# Side-chain swaps in a minibinder against a bacterial response regulator

The starting design was a 65-residue minibinder that laid two helices against its target, a response regulator from a bacterial two-component system. All structures and effects on binding described here were computed, not measured.

Target sequence: MSRILVVDDEEHIRSFFESELADEGHEVITVATGLRLVERIESIQPEVVILDIKLVDSDGLDLLQEIREFYPDLSVILCSAYDSFRFEPKAMAADYYVIKSCDLSELKTKVEWALEANSVTRQPDTEGIRSTDRPSMDT

Starting design: SARAHLRIHGRIKRYIGRLVYRFIRIFAAKRPGDEAAQRELDELQREMLRQKELRLEAFAAASAQ

Here is the predicted structure of the unmutated complex.
């Protein structure tokens, strides 16, 4: 079970992604706006962010840059109706780029890949720490 | 091992983040007609694409374990 944040200004997209990802066993939180997204991420503590590029109030590529300033390791999947942004330099900061589709197979696959990779990234200071050795994060 | 390949994947991910950051700084500072800065931006973009391929290969190698 993992917490996923979906950022998309279209209600039926949010409902569809929430339903399909919840069926996979994830806790899904949706927001309709990119405003104050970094503050929302801090409060929600998601493991994966699914971020629409064309939001009515924001540019998702600019939001991605904001996220990277505060969360360089947070898994972010860009989700767009358009393939034209895939090779934009700002889009390269995302973990994955997925085209919006009625078939969520690719999105679900990329969520699982991001979650699998998170298990290694979330241990930044374990340079040979054994359970009886000096843990870097809690003592 | 799958764990070793995922560590490579994570290191490349962080490297790509540094390339994107450098690109944005140069792009913001570039004046019109600065061809040396533009060549540097073009080189950074090519390197980002190359590294994204390597990152995906490292993840695929982990999945094959």
């Amino acid at each position: 079970m993992s917490r996923i944040l979906v950022v998309d200004d279209e209600e039926h997209i949010r409902s569809f992604f929430e339903s399909e990802l919840a069926d996979e066993g994830h806790e899904v939180i949706t927001v309709a706006t990119g405003l104050r997204l970094v503050e929302r991420i801090e409060s929600i503590q998601p493991e994966v962010v699914i971020l629409d590029i064309k939001l009515v109030d924001s540019d998702g590529l600019d939001l991605l840059q904001e996220i990277r300033e505060f969360y360089p390791d947070l898994s972010v999947i860009l989700c767009s109706a358009y393939d034209s942004f895939r090779f934009e330099p700002k889009a390269m900061a995302a973990d994955y780029y997925v085209i919006k589709s009625c078939d969520l197979s690719e999105l679900k696959t990329k969520v699982e890949w991001a979650l699998e990779a998170n298990s290694v990234t979330r241990q930044p200071d374990t340079e040979g720490i054994r359970s009886t050795d000096r843990p870097s994060m809690d003592t | 091992s799958a764990r070793a390949h995922l560590r490579i994947h994570g290191r490349i991910k962080r490297y790509i983040g540094r390339l994107v950051y450098r690109f944005i700084r140069i792009f913001a500072a570039k004046r019109p007609g600065d061809e040396a800065a533009q060549r540097e931006l073009d080189e950074l973009q090519r390197e980002m694409l190359r590294q994204k391929e390597l990152r995906l290969e490292a993840f695929a190698a982990a999945s094959a374990q």

On binder helix 1, K13 and R14 formed salt bridges with target D95 and D73, respectively, while I16, V20 and F23 covered a nonpolar patch made of target P89, M92 and A93. Helix 2 approached the same patch with M48 and L49, hydrogen-bonded to the target backbone through K52 and R55, and set F59 against target W113 and E116. Each mutant was made from, and compared with, the best design up to that point, called the parent.

## Around the target's 87–93 segment

The swap Y21->F removed the hydroxyl from a helix 1 tyrosine that had no consistent contact with the target. The mutant was predicted to bind worse, and it could not be placed reliably on the target. The parent's contacts did not explain this result.

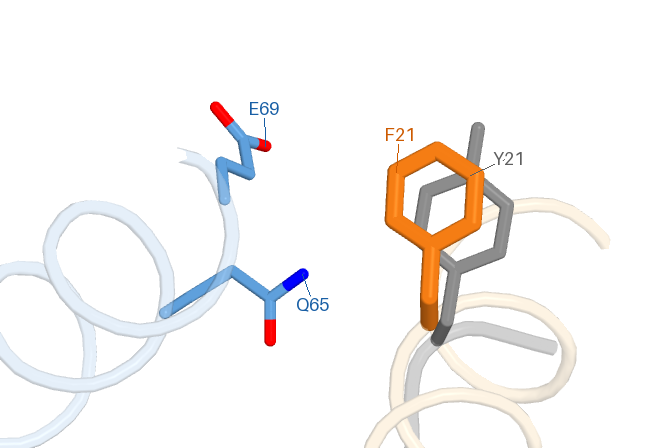
Y21->F near target Q65 and E69, with the old side chain in gray, the new one in orange and target residues in blue. These views use one predicted model apiece and draw its polar contacts as dashes; only those that persist from model to model count as bonds in the text.

On helix 2, L49->G removed a side chain that rested against target F87 and M92. This swap was expected to hurt, and no dependable binding arrangement emerged. Glycine probably gave up nonpolar contact and also made the helix more flexible.

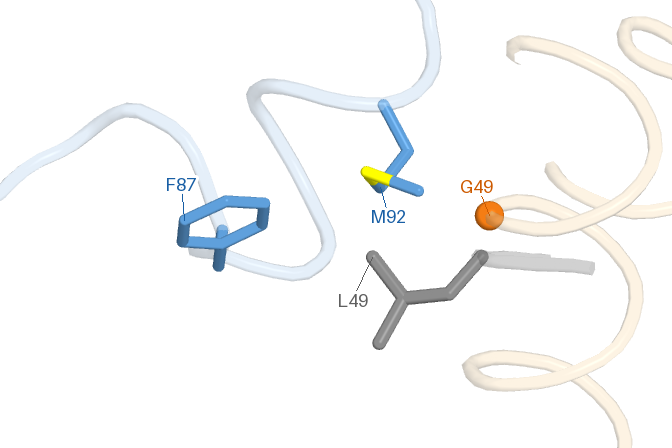
L49->G, with target F87 and M92.

F23->W enlarged the helix 1 aromatic ring that lay against target P89. The result was expected to be a much stronger binder, and it became the parent. W23 met the same proline, so the gain may have come from the broader indole covering it more fully; proline rings often stack well on aromatic faces.

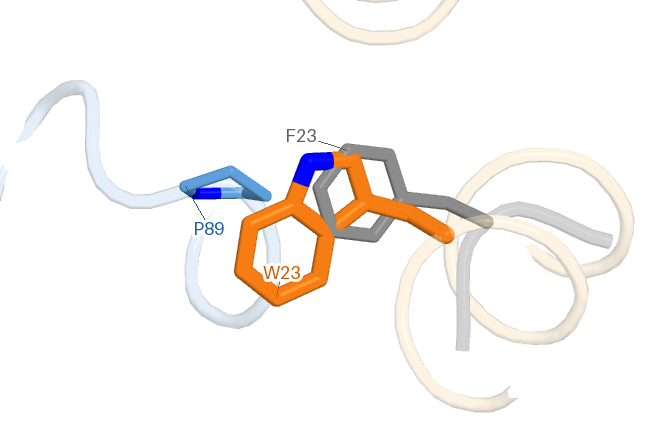
F23->W, with target P89.

## The target's D73 and D95 loops and neighboring M92

R55->A shortened the helix 2 arginine that lay along target D95 and hydrogen-bonded to its backbone. Binding was predicted to be much worse. Alanine no longer engaged the target, and new contacts between binder K52 and target M92 did not compensate. The position seemed to need arginine's reach and its ability to donate hydrogen bonds.

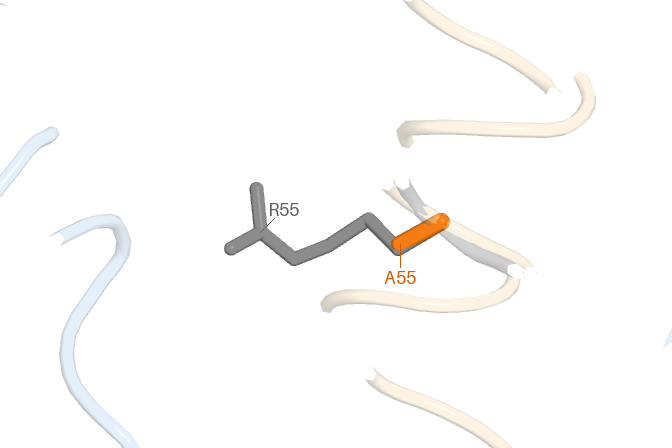
R55->A, with the old binder overlaid on the new pose and no target residue near enough to draw.

The next mutant combined K13->H on helix 1 with L49->I on helix 2. K13 had paired with target D95 and hydrogen-bonded to the backbone of target D73, while L49 touched target F87 and M92. Together the swaps were expected to hurt considerably, and the binder's placement became uncertain. Histidine is shorter than lysine and mostly uncharged, and isoleucine branches closer to the backbone than leucine, so either could have been responsible.

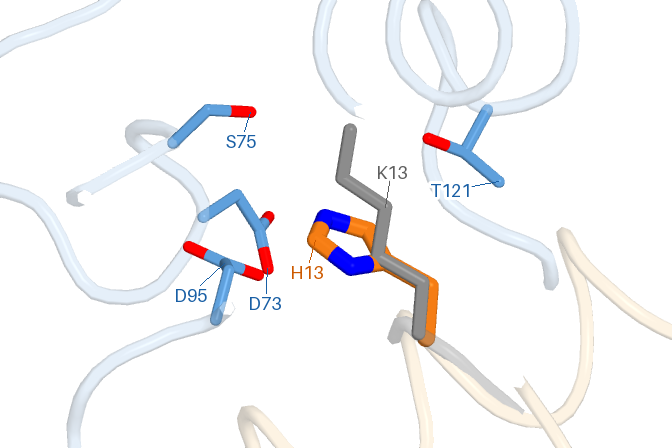
K13->H, with target D73, S75, D95 and T121 and the old binder overlaid on the new pose.

R14->K kept the positive charge at a helix 1 position where arginine both leaned on target D73 and formed a salt bridge with it. This mutant was predicted to bind much worse. Lysine preserved the salt bridge but lost the close packing, while binder R55 gained a salt bridge to target D95. Charge alone was apparently insufficient, and arginine's flat guanidinium group may have fitted better, although the contacts hardly accounted for so large an effect.

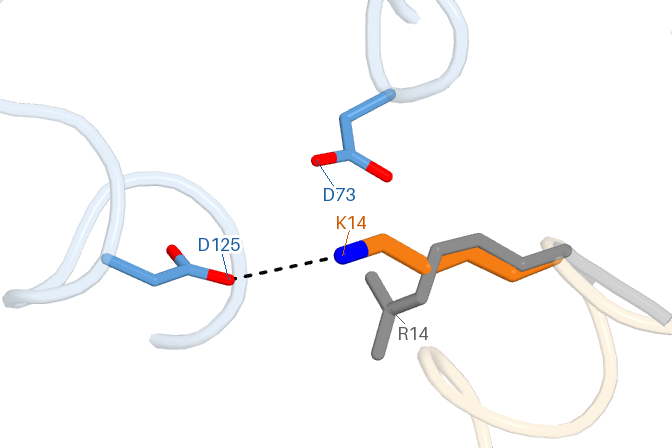
R14->K, with target D73 and D125.

M48->L and L49->P altered adjacent helix 2 residues, the first touching target P89 and M92 and the second target F87 and M92. A much weaker binder was expected, and its bound position could not be established. Proline lacks the backbone hydrogen that a helix relies on, which made it the likelier cause, but M48->L was not examined alone.

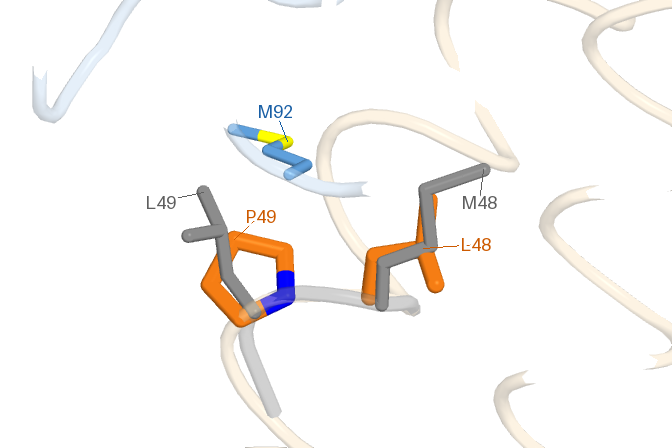
M48->L and L49->P, with target M92 and the old binder overlaid on the new pose.

## The target helix bearing W113

F59->S put a small polar residue on helix 2 in place of the ring that contacted target W113 and E116. The swap was expected to hurt badly. The binder shifted, with S59 touching target W113 and hydrogen-bonding to target Y96, and binder H9 reaching target D95 and Y96. Meanwhile, binder V20 left target M92, and R55 lost its hydrogen bond to the target backbone. The phenyl ring had probably helped hold the whole binder in register.

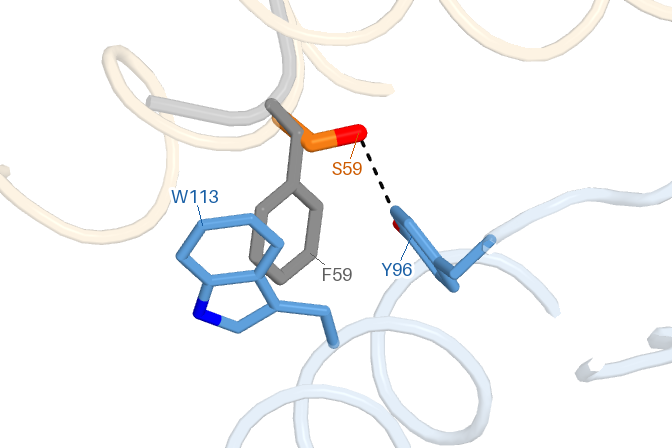
F59->S, with target Y96 and W113 and the old binder overlaid on the new pose.

## The face of binder helix 1

G17->I added a branched nonpolar side chain where glycine had made no lasting contact with the target. The mutant was predicted to bind better and was carried forward as the parent. I17 nestled against target R68, P72 and A93. New hydrogen bonds to the target backbone also appeared, from binder K13 to L74 and from binder Y21 to Q65 and E69. Isoleucine likely filled an empty space, and it may also have steadied the helix.

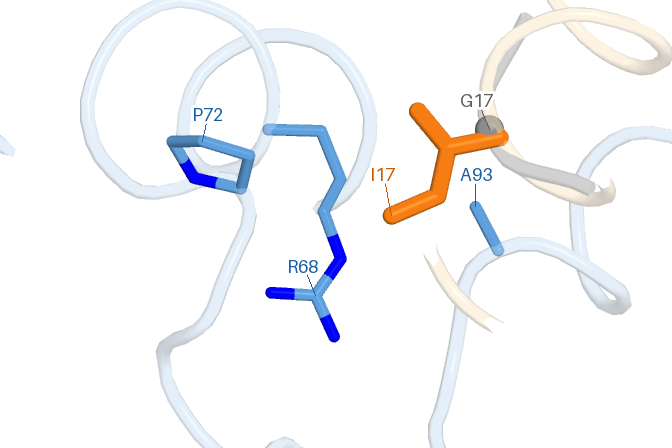
G17->I, with target R68, P72 and A93.

K13->N replaced the lysine that now hydrogen-bonded to the backbone of target D73 and L74 and paired with target D95, although it sat near the like charge of target R68. The mutant was expected to be a far weaker binder. Asparagine made only a hydrogen bond to target D95, and binder K52 and R55 also lost polar contacts. Lysine's length and charge appeared to outweigh any repulsion from the target arginine.

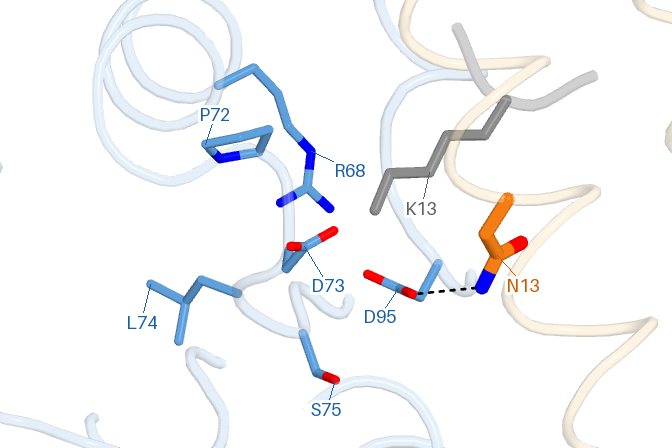
K13->N, with target R68, P72, D73, L74, S75 and D95.

With I16->W, a large aromatic group replaced the isoleucine lying against target M92. Much worse binding was predicted. Tryptophan still touched that methionine and added a hydrogen bond to its backbone, but binder K13, I17 and V20 lost contacts with target L74, A93 and P89, respectively. Its bulk probably pushed these neighbors out of place.

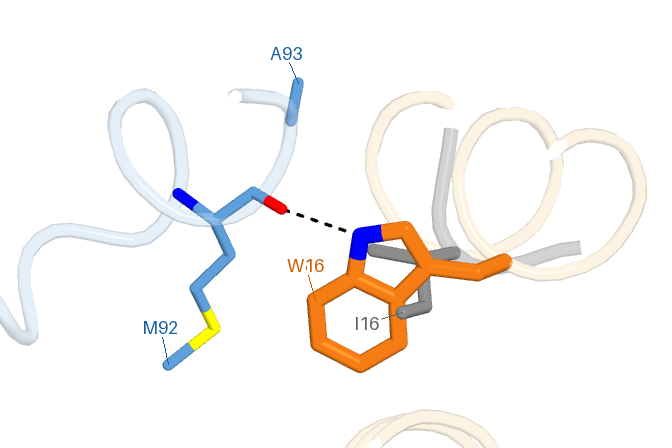
I16->W, with target M92 and A93.

Near the binder's N terminus, R3->N removed an arginine that formed a salt bridge with target D125 in this parent. The mutant was predicted to bind about as well as before, and the parent was retained. N3 only grazed target V120, suggesting that the salt bridge at this edge had contributed little.

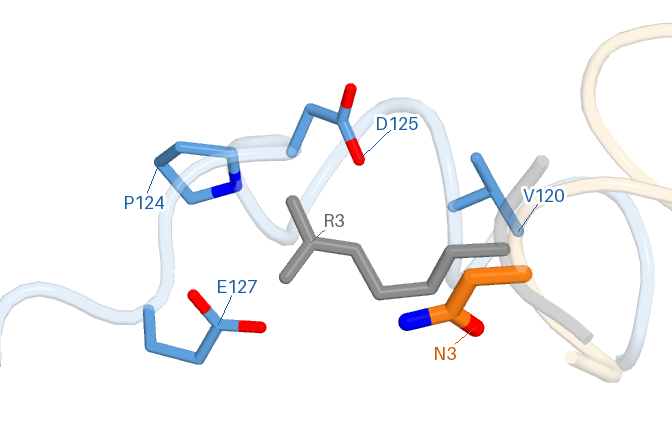
R3->N, with target V120, P124, D125 and E127.

L6->K and R14->S were made together, changing a leucine that touched target V120 and the arginine paired with target D73. The combination was expected to hurt. K6 still lay against target V120, but S14 scarcely reached the aspartate, and binder Y21 and R55 lost contacts as well. Loss of the salt bridge was a plausible cause, though its effect could not be separated from that of adding a charge beside the valine.

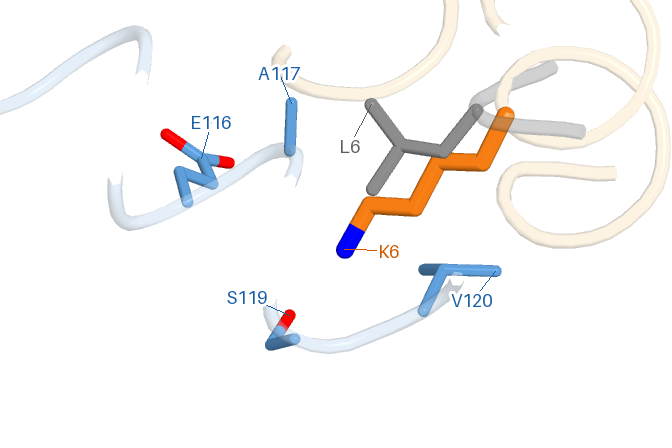
L6->K, with target E116, A117, S119 and V120.

V20->R introduced a long, charged side chain where valine sat among target P89, M92 and A93. The mutant was predicted to bind far worse, and no convincing complex was obtained. This nonpolar site probably offered arginine neither room nor a partner for its charge.

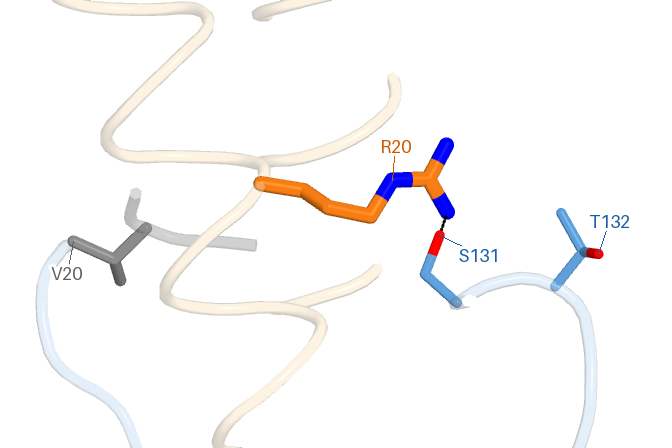
V20->R, with target S131 and T132 and the old binder overlaid on the new pose.

I24->L moved the branch point of a side chain that contacted target Q65 and K90. This was expected to hurt greatly, and the binder no longer settled into a well-defined position. Because the two residues match in size and are both nonpolar, shape may have mattered, but the contacts gave no firm explanation.

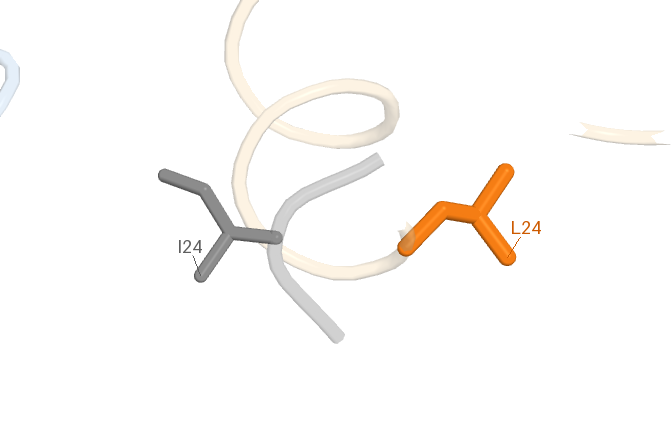
I24->L, with the old binder overlaid on the new pose and no target residue near enough to draw.

## The face of binder helix 2

Q45->H and S63->R changed two widely separated positions. Q45 had touched target P89 and hydrogen-bonded to the backbone of target F87, whereas S63 only brushed target E116. The pair was expected to help, and both swaps were kept. H45 preserved the glutamine's contacts, while R63 lay against target W113 and formed a salt bridge with target E116; binder Y21 and K52 gave up some contacts. The new arginine interactions offered the readiest explanation, but neither swap was examined alone.

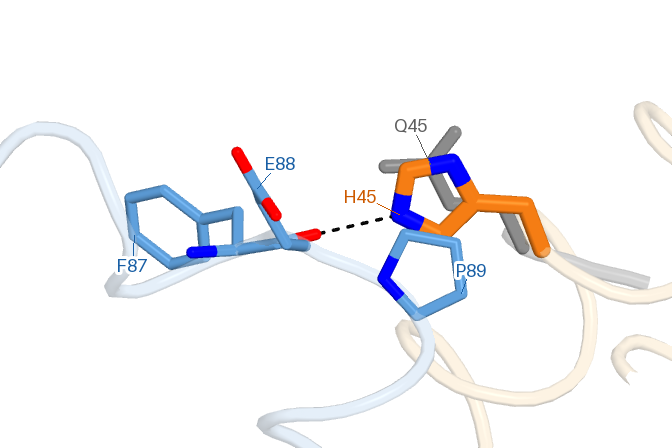
Q45->H, with target F87, E88 and P89.

## The whole interface

The best design overall carried G17->I, F23->W, Q45->H and S63->R. It was predicted to bind much better than the starting design, and its interface was modelled with confidence.

Final design: SARAHLRIHGRIKRYIIRLVYRWIRIFAAKRPGDEAAQRELDELHREMLRQKELRLEAFAAARAQ

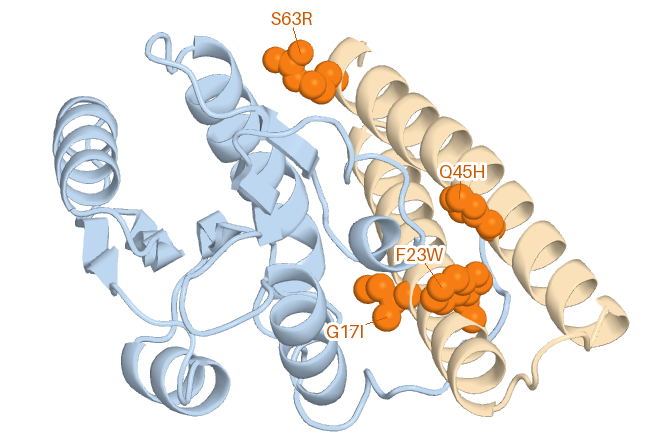
The final complex, with the target in pale blue, the binder in pale orange and the side chains that differ from the start as orange spheres.

The predictions favored a closely fitted nonpolar surface over target F87, P89, M92 and A93. On the binder, this meant tryptophan at 23, isoleucine at 16 and 17, valine at 20 and leucine at 49, with M48 and I24 alongside. At the target's acidic loops, they favored long, positive side chains: binder K13 and R55, which also reached the target backbone, and arginine in particular at 14. Beside target W113 and E116, they favored an aromatic ring at binder 59, and R63 was favored in combination with H45. Binder Y21 was preferred to phenylalanine for unclear reasons, whereas position 3 tolerated asparagine.

The changes to avoid, by these predictions, were large or charged side chains in the middle of the nonpolar patch, helix-disrupting residues at binder 49, and shorter side chains at binder 13, 55 and 59. Even the conservative swaps R14->K and I24->L were expected to hurt greatly, suggesting that this target required the matching shape as well as the matching chemistry.